# Designing a minibinder for a Cro/CI family regulator

The target is a Cro/CI family transcriptional regulator from Candidatus Colimorpha enterica.

Target sequence: MKVTTVTSRQRLAENLRNYRKKEKISREELAFRCGISARQLADIETCKCSTTIDTVDRLSEGTGIDPCELLK

Starting binder: GPPLADLDPSSLSDRTLAEIYYNMSRGEPLPGGYDGDEIEDFIYANEASLSPEFRAFLAAMDAASEAGAPEELREIIREYYELARA

Here is the predicted structure of the unmutated complex.
């Protein structure tokens, strides 16, 4: 059954995209809020890299979303 | 604008690139009617074909964003936009 094969990268990417679309902000604006580059955010949102726990914390601080919810 | 599959990256002038980033920062529609995520993915994938001035602009934005420098980030975007229209 494939529902358990969604990776943590995919969950994080989807949650960040959903947040940006709800807030109507660009990758640039979210990246700034999180203290990362727009390039790094684009890589995260396209699942091109693994993301460190510290980066998840930055994403959490910039969105106001708990780390567990970003990965859910 | 032409579908991204048919778009020649070298045809993206500094003026067009500057407008894309300026409008994204303001939540405004993009030239050519492109989706912001799709055109940005295209830009990153084809960065080597774009002008040195644009690549310098991207690097400056990345650095300002990582530094948490909001006034600098806004100024970088505005300066590139004004320069490209001179």
């Amino acid at each position: 059954m494939k529902v358990t094969t969604v990776t943590s990268r995919q969950r994080l990417a989807e949650n960040l995209r959903n947040y940006r679309k709800k807030e109507k902000i660009s990758r640039e604006e979210l990246a700034f809020r999180c203290g990362i580059s727009a390039r790094q955010l684009a890589d995260i949102e396209t699942c091109k890299c693994s993301t460190t726990i510290d980066t998840v914390d930055r994403l959490s601080e910039g969105t106001g979303i708990d780390p567990c919810e970003l990965l859910k | 604008g032409p579908p991204l599959a048919d778009l020649d990256p070298s045809s993206l002038s500094d003026r067009t690139l500057a407008e894309i980033y300026y409008n994204m920062s303001r939540g405004e529609p993009l030239p050519g009617g492109y989706d912001g995520d799709e055109i940005e993915d295209f830009i990153y994938a084809n960065e080597a074909s774009l002008s040195p001035e644009f690549r310098a602009f991207l690097a400056a934005m990345d650095a300002a964003s990582e530094a948490g420098a909001p006034e600098e980030l806004r100024e970088i975007i505005r300066e590139y936009y004004e320069l490209a229209r001179a």

All structures and binding outcomes here are predictions from modeled interfaces, not measurements.

## Met24Asp and Glu66Tyr

Problem: Binder Met24 grazes target Ser26, and binder Glu66 rests against target Ile36 and Ser37. What do Met24Asp and Glu66Tyr do together?

Solution: The design is predicted to bind more weakly. Tyr66 keeps both contacts and hydrogen-bonds to target Gln40, but Asp24 sits near target Glu28, where it may be repelled, and binder Ser65 loses its hydrogen bonds. Either substitution could be responsible. The starting binder remains the baseline until a design improves on it.

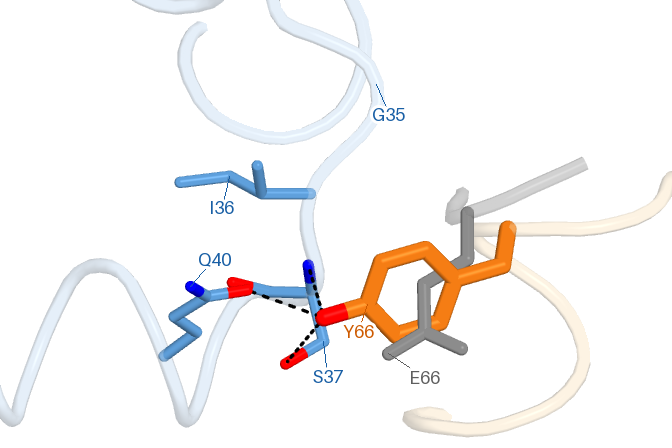
Glu66Tyr near target Ile36, Ser37 and Gln40, with the old side chain gray, the new one orange and target residues blue. Only one of the repeated predictions is pictured each time, with dashes for its possible hydrogen bonds; the text goes by what most predictions agree on, which may be fewer bonds.

## Tyr44Leu

Problem: In the binder's second helix, Tyr44 lies against target Arg39 and Ala42 and hydrogen-bonds to the Arg39 backbone. How does Tyr44Leu fare?

Solution: Predicted binding is weaker. Leu44 makes no lasting target contact, and binder Ser65 loses its hydrogen bonds. Leucine probably lacks the reach, and it has no hydroxyl.

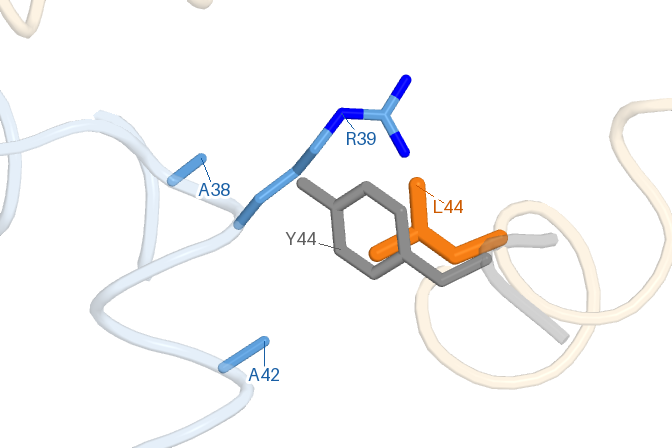
Tyr44Leu beside target Arg39 and Ala42.

## Gly27Arg and Ala59Asp

Problem: Neither Gly27, in a binder loop, nor Ala59, in its third helix, holds a target contact. What follows from Gly27Arg with Ala59Asp?

Solution: This design is predicted to bind more tightly and becomes the baseline. Binder Arg27 lies along target Lys24 and hydrogen-bonds to its backbone, while Asp59 brushes target Arg39. The long arginine plausibly extends the interface, though this design cannot separate the two substitutions.

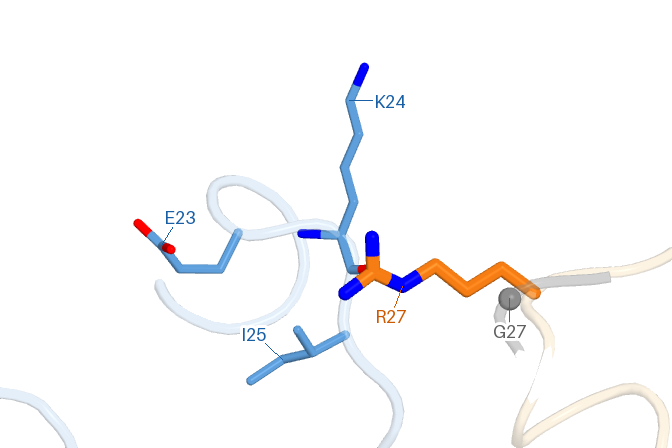
Gly27Arg beside target Glu23, Lys24 and Ile25.

## Asp37Glu and Asp41Glu

Problem: Binder Asp37 forms a salt bridge with target Arg20 and touches target Arg27, which pairs with binder Asp41. What happens with Asp37Glu and Asp41Glu?

Solution: The pair is predicted to bind far more weakly, and the model finds no reliable placement for the binder. Both charges are preserved, so the extra length at one or both positions may be the trouble.

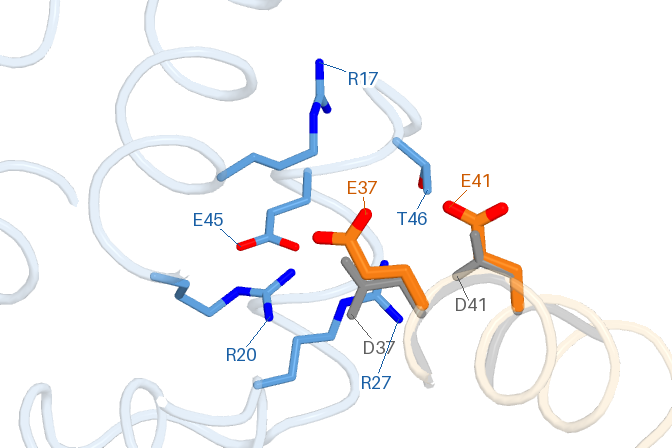
Asp37Glu and Asp41Glu, laid onto the baseline pose, near target Arg20 and Arg27.

## Asp62Gln

Problem: Asp62, in the binder's third helix, touches target Ser37 and forms a salt bridge with target Arg39. What is the effect of Asp62Gln?

Solution: Much weaker binding is predicted. Gln62 still meets Ser37, but a neutral amide cannot keep the salt bridge. That loss likely outweighs a new contact between binder Met24 and target Glu28.

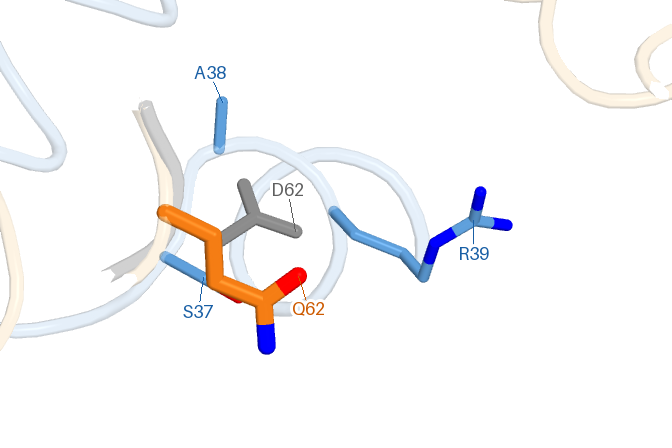
Asp62Gln beside target Ser37 and Arg39.

## Glu40Pro

Problem: Binder Glu40 pairs with target Arg27 and sits near the like-charged target Glu28. What does Glu40Pro do?

Solution: The design is predicted to bind far more weakly, with no dependable docked arrangement. Proline removes the charge and cannot donate a backbone hydrogen bond, so it may also distort the second helix.

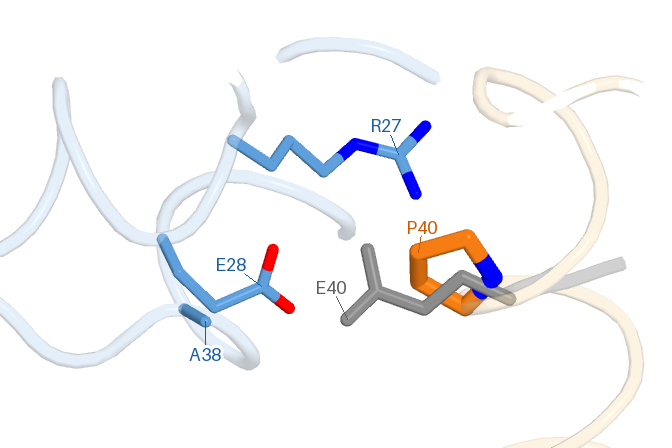
Glu40Pro, laid onto the baseline pose, near target Arg27 and Glu28.

## Arg27Lys and Arg55Asp

Problem: Binder Arg27 contacts target Lys24 and bonds to its backbone, while binder Arg55 has no regular partner. How do Arg27Lys and Arg55Asp fare?

Solution: Together they are predicted to bind more weakly. Lys27 keeps the hydrogen bond but not the close packing, Asp55 finds no partner, and binder Asp37 gains a salt bridge to target Lys21. The lost packing may matter, but Asp55 could contribute too.

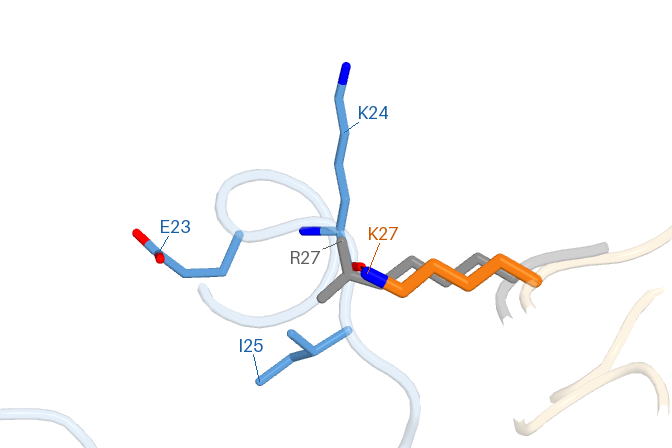
Arg27Lys beside target Lys24.

## Pro70Arg

Problem: Pro70, in the binder's fourth helix, sits against target Phe32. What comes of Pro70Arg?

Solution: The design is predicted to bind far more tightly and is the new baseline. Arg70 keeps the Phe32 contact and adds a salt bridge to target Glu29. Arginine likely suits this spot because its long side chain can lie against a ring while its charged tip reaches an acid.

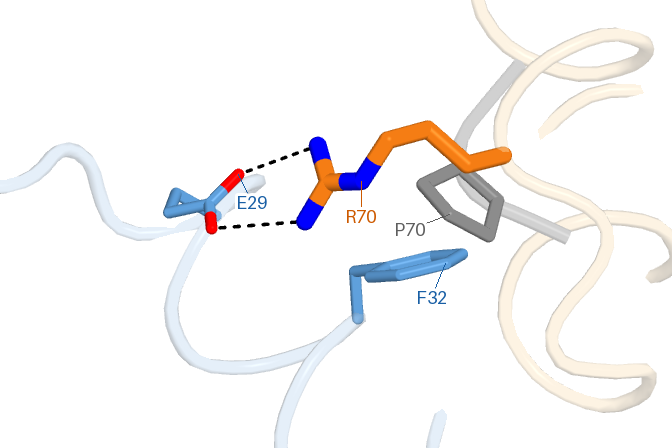
Pro70Arg beside target Glu29 and Phe32.

## Asp37Arg

Problem: Binder Asp37 pairs with target Arg20 and touches target Arg27, but also lies near target Glu45. What does the charge reversal Asp37Arg do?

Solution: It is predicted to bind more weakly. Arg37 rests against target Lys21, binder Glu40 switches its salt bridge from target Arg27 to Arg20, and binder Tyr44 loses its hydrogen bond. A positive residue probably fits poorly among these basic neighbors.

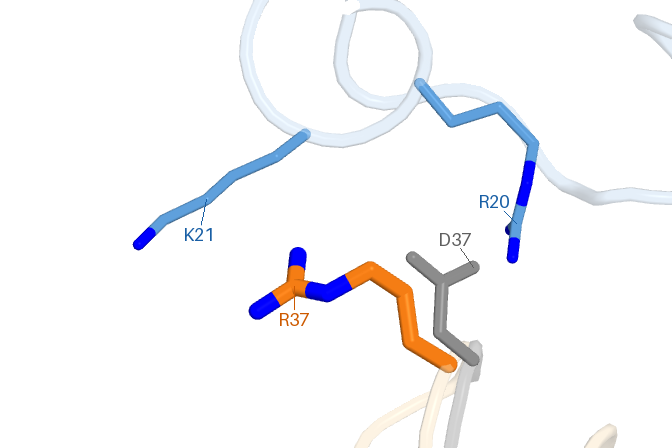
Asp37Arg near target Arg20 and Lys21, with the old binder laid onto the new pose.

## Tyr44Ala

Problem: Binder Tyr44 still contacts target Arg39 and Ala42. What happens when Tyr44Ala trims it to a methyl group?

Solution: Predicted binding weakens. Ala44 has no persistent partner, and binder Glu40 loses its salt bridge to target Arg27, although some contacts form elsewhere. As with leucine, the missing ring and hydroxyl are the likely cause.

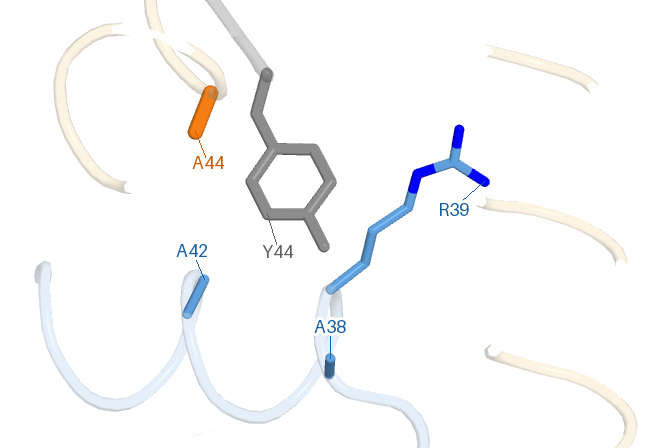
Tyr44Ala beside target Arg39 and Ala42.

## Asp59Glu

Problem: Binder Asp59 only skims target Arg39. What is the effect of Asp59Glu?

Solution: The design is predicted to bind about as tightly as the baseline, which keeps Asp59. Glu59 makes no consistent contact, suggesting that the light touch on Arg39 contributes little.

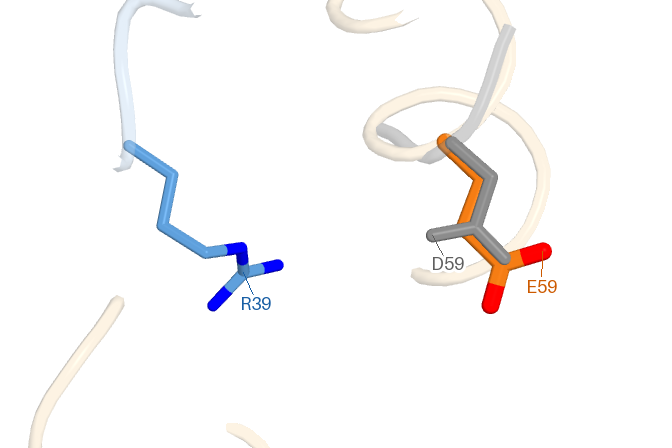
Asp59Glu near target Arg39.

## Glu66Gly

Problem: Binder Glu66 leans on target Ile36 and Ser37. How does Glu66Gly fare?

Solution: Far weaker binding is predicted. Gly66 makes only faint contact with target Gly35 and Ile36. Removing the side chain probably leaves a gap, and glycine's flexibility may loosen the third helix.

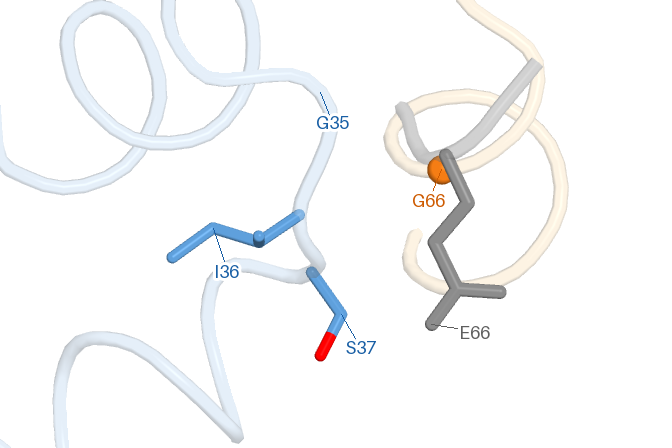
Glu66Gly beside target Gly35, Ile36 and Ser37.

## Arg27Glu and Arg70Phe

Problem: Binder Arg27 engages target Lys24, and binder Arg70 engages target Glu29 and Phe32. What do Arg27Glu and Arg70Phe do together?

Solution: This design is predicted to bind much more weakly. Glu27 shifts to target Ile25 and the Ser26 backbone. Phe70 keeps the Phe32 contact but cannot form a salt bridge. Losing the Lys24 contacts, the Glu29 pairing or both could explain the drop.

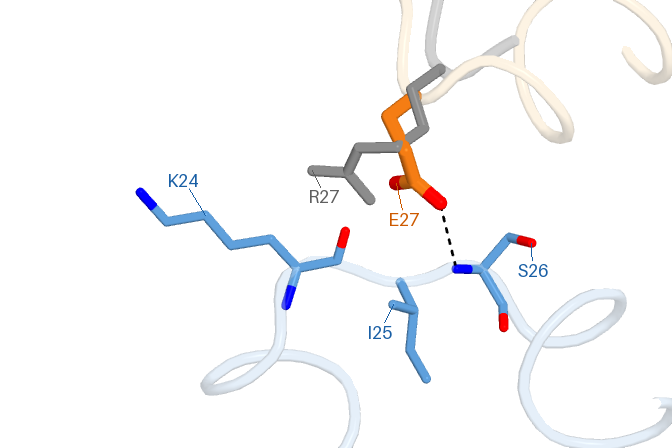
Arg27Glu near target Lys24, Ile25 and Ser26.

## Leu58Ile and Ser65Met

Problem: Binder Leu58 grazes target Arg39, and binder Ser65 hydrogen-bonds to the backbones of target Phe32 and Ile36. What follows from Leu58Ile with Ser65Met?

Solution: The combination is predicted to bind more weakly. Ile58 behaves much like leucine, while Met65 trades the hydrogen bonds for contact with target Glu28, Phe32, Ser37 and Ala38. A small hydroxyl may suit this backbone better than bulk, though neither substitution is tested alone.

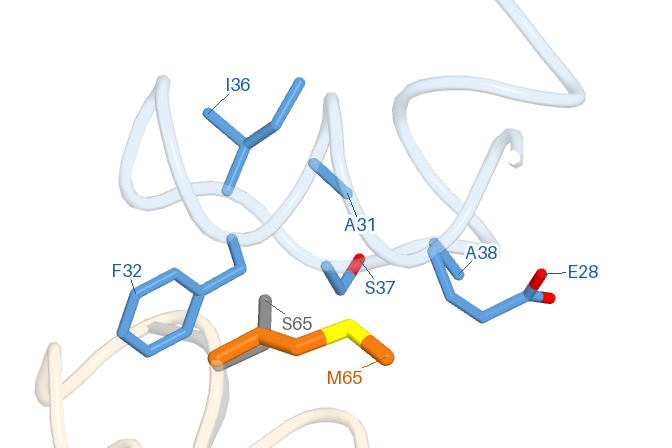
Ser65Met among target Glu28, Phe32, Ile36, Ser37 and Ala38.

## Met24Tyr and Arg70Phe

Problem: Binder Met24 lightly touches target Ser26 and Glu28, while binder Arg70 pairs with target Glu29 and lies on Phe32. How do Met24Tyr and Arg70Phe fare?

Solution: Predicted binding is far weaker. Tyr24 presses against Ser26 and Glu28 and hydrogen-bonds to the target Arg27 backbone. Phe70 touches Glu29 and Phe32 without a salt bridge, and binder Ser65 loses its bond to Phe32. Both designs containing Phe70 drop sharply, which casts suspicion on it without isolating it.

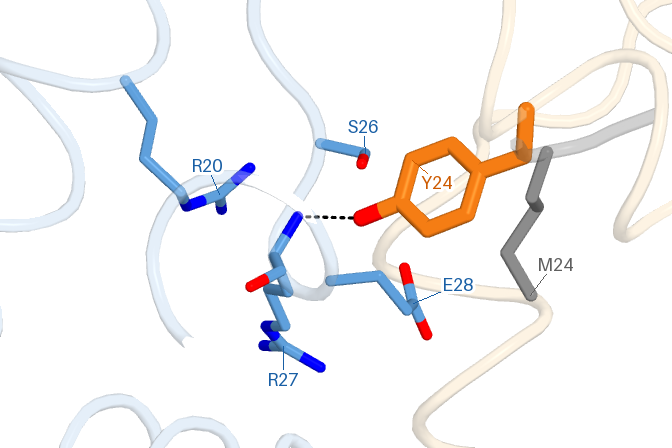
Met24Tyr beside target Ser26, Arg27 and Glu28.

## Asp62Lys

Problem: Binder Asp62 meets target Ser37 and pairs with target Arg39. What does Asp62Lys do?

Solution: The design is predicted to bind more weakly. Lys62 keeps the Ser37 contact but, like glutamine, loses the salt bridge, the likely cost in both cases. Binder Asp37 gains a bridge to target Arg27, yet the contacts do not clearly explain why this drop is milder than glutamine's, which comes from an earlier baseline.

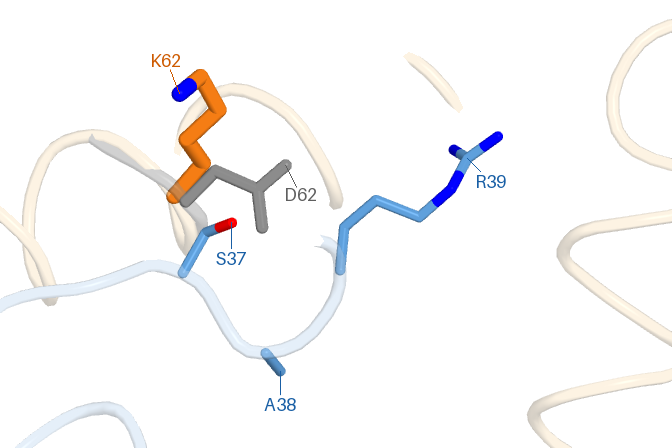
Asp62Lys beside target Ser37 and Arg39.

## Arg70Met

Problem: Binder Arg70 reaches both target Glu29 and Phe32. What happens with the long but uncharged Arg70Met?

Solution: Weaker binding is predicted. Met70 retains only the Phe32 contact. Because this substitution stands alone, it supports the inference that the Glu29 salt bridge accounts for part of arginine's advantage.

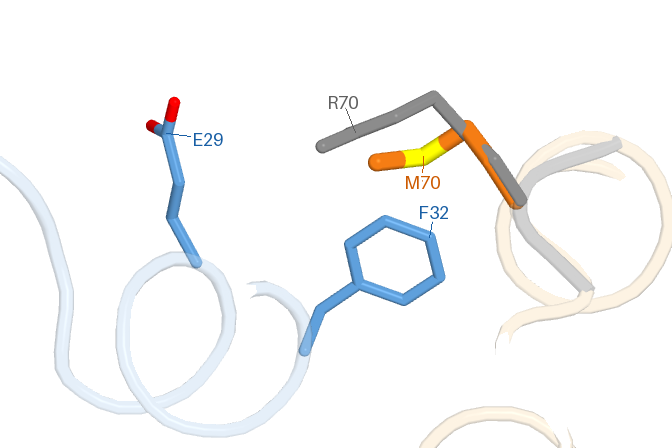
Arg70Met beside target Glu29 and Phe32.

## Gly68Ile

Problem: Gly68, in the loop before the binder's fourth helix, just brushes target Phe32. What is the effect of Gly68Ile?

Solution: The design is predicted to bind far more weakly, and its position on the target becomes uncertain. So faint a contact does not explain this. The loop may need a backbone shape that glycine allows, or isoleucine may crowd the target.

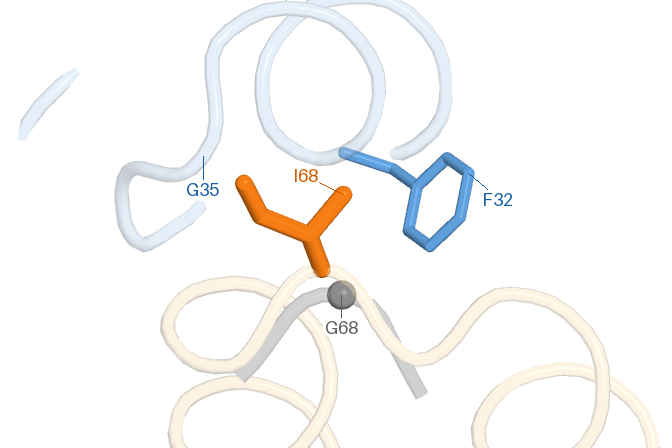
Gly68Ile near target Phe32 and Gly35.

## What the target wants from a binder

The best design carries Gly27Arg, Ala59Asp and Pro70Arg. It has a confidently modeled interface and is predicted to bind far more tightly than the starting binder.

Final binder: GPPLADLDPSSLSDRTLAEIYYNMSRREPLPGGYDGDEIEDFIYANEASLSPEFRAFLDAMDAASEAGAREELREIIREYYELARA

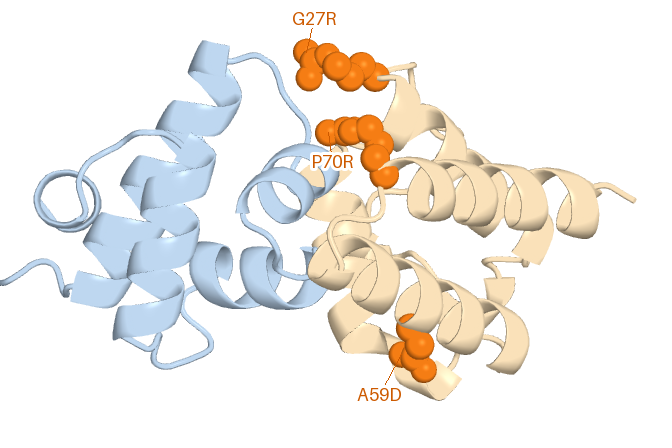
The final complex, with the target pale blue, the binder pale orange and the side chains that differ from the start as orange spheres.

The predictions favor acidic binder residues facing the target's arginines: Asp37 at Arg20, Glu40 and Asp41 at Arg27, and Asp62 at Arg39. Binder Glu47 also pairs with Arg39, though it is never varied.

Around those charges, they favor tyrosine at binder position 44 against target Arg39 and Ala42, and a substantial side chain such as Glu66 against target Ile36 and Ser37. Binder Arg70 serves target Glu29 and Phe32 at once. On less direct evidence, from paired substitutions, binder Ser65 suits the backbone of target Phe32 and Ile36, and binder Arg27 suits target Lys24. Position 59 accepts either acid.

The predictions argue against removing the negative charge at binder position 37 or 62, lengthening Asp37 and Asp41 together, or putting proline at 40, glycine at 66 or isoleucine at 68. Here, extra contact surface generally does not make up for a lost salt bridge or backbone hydrogen bond.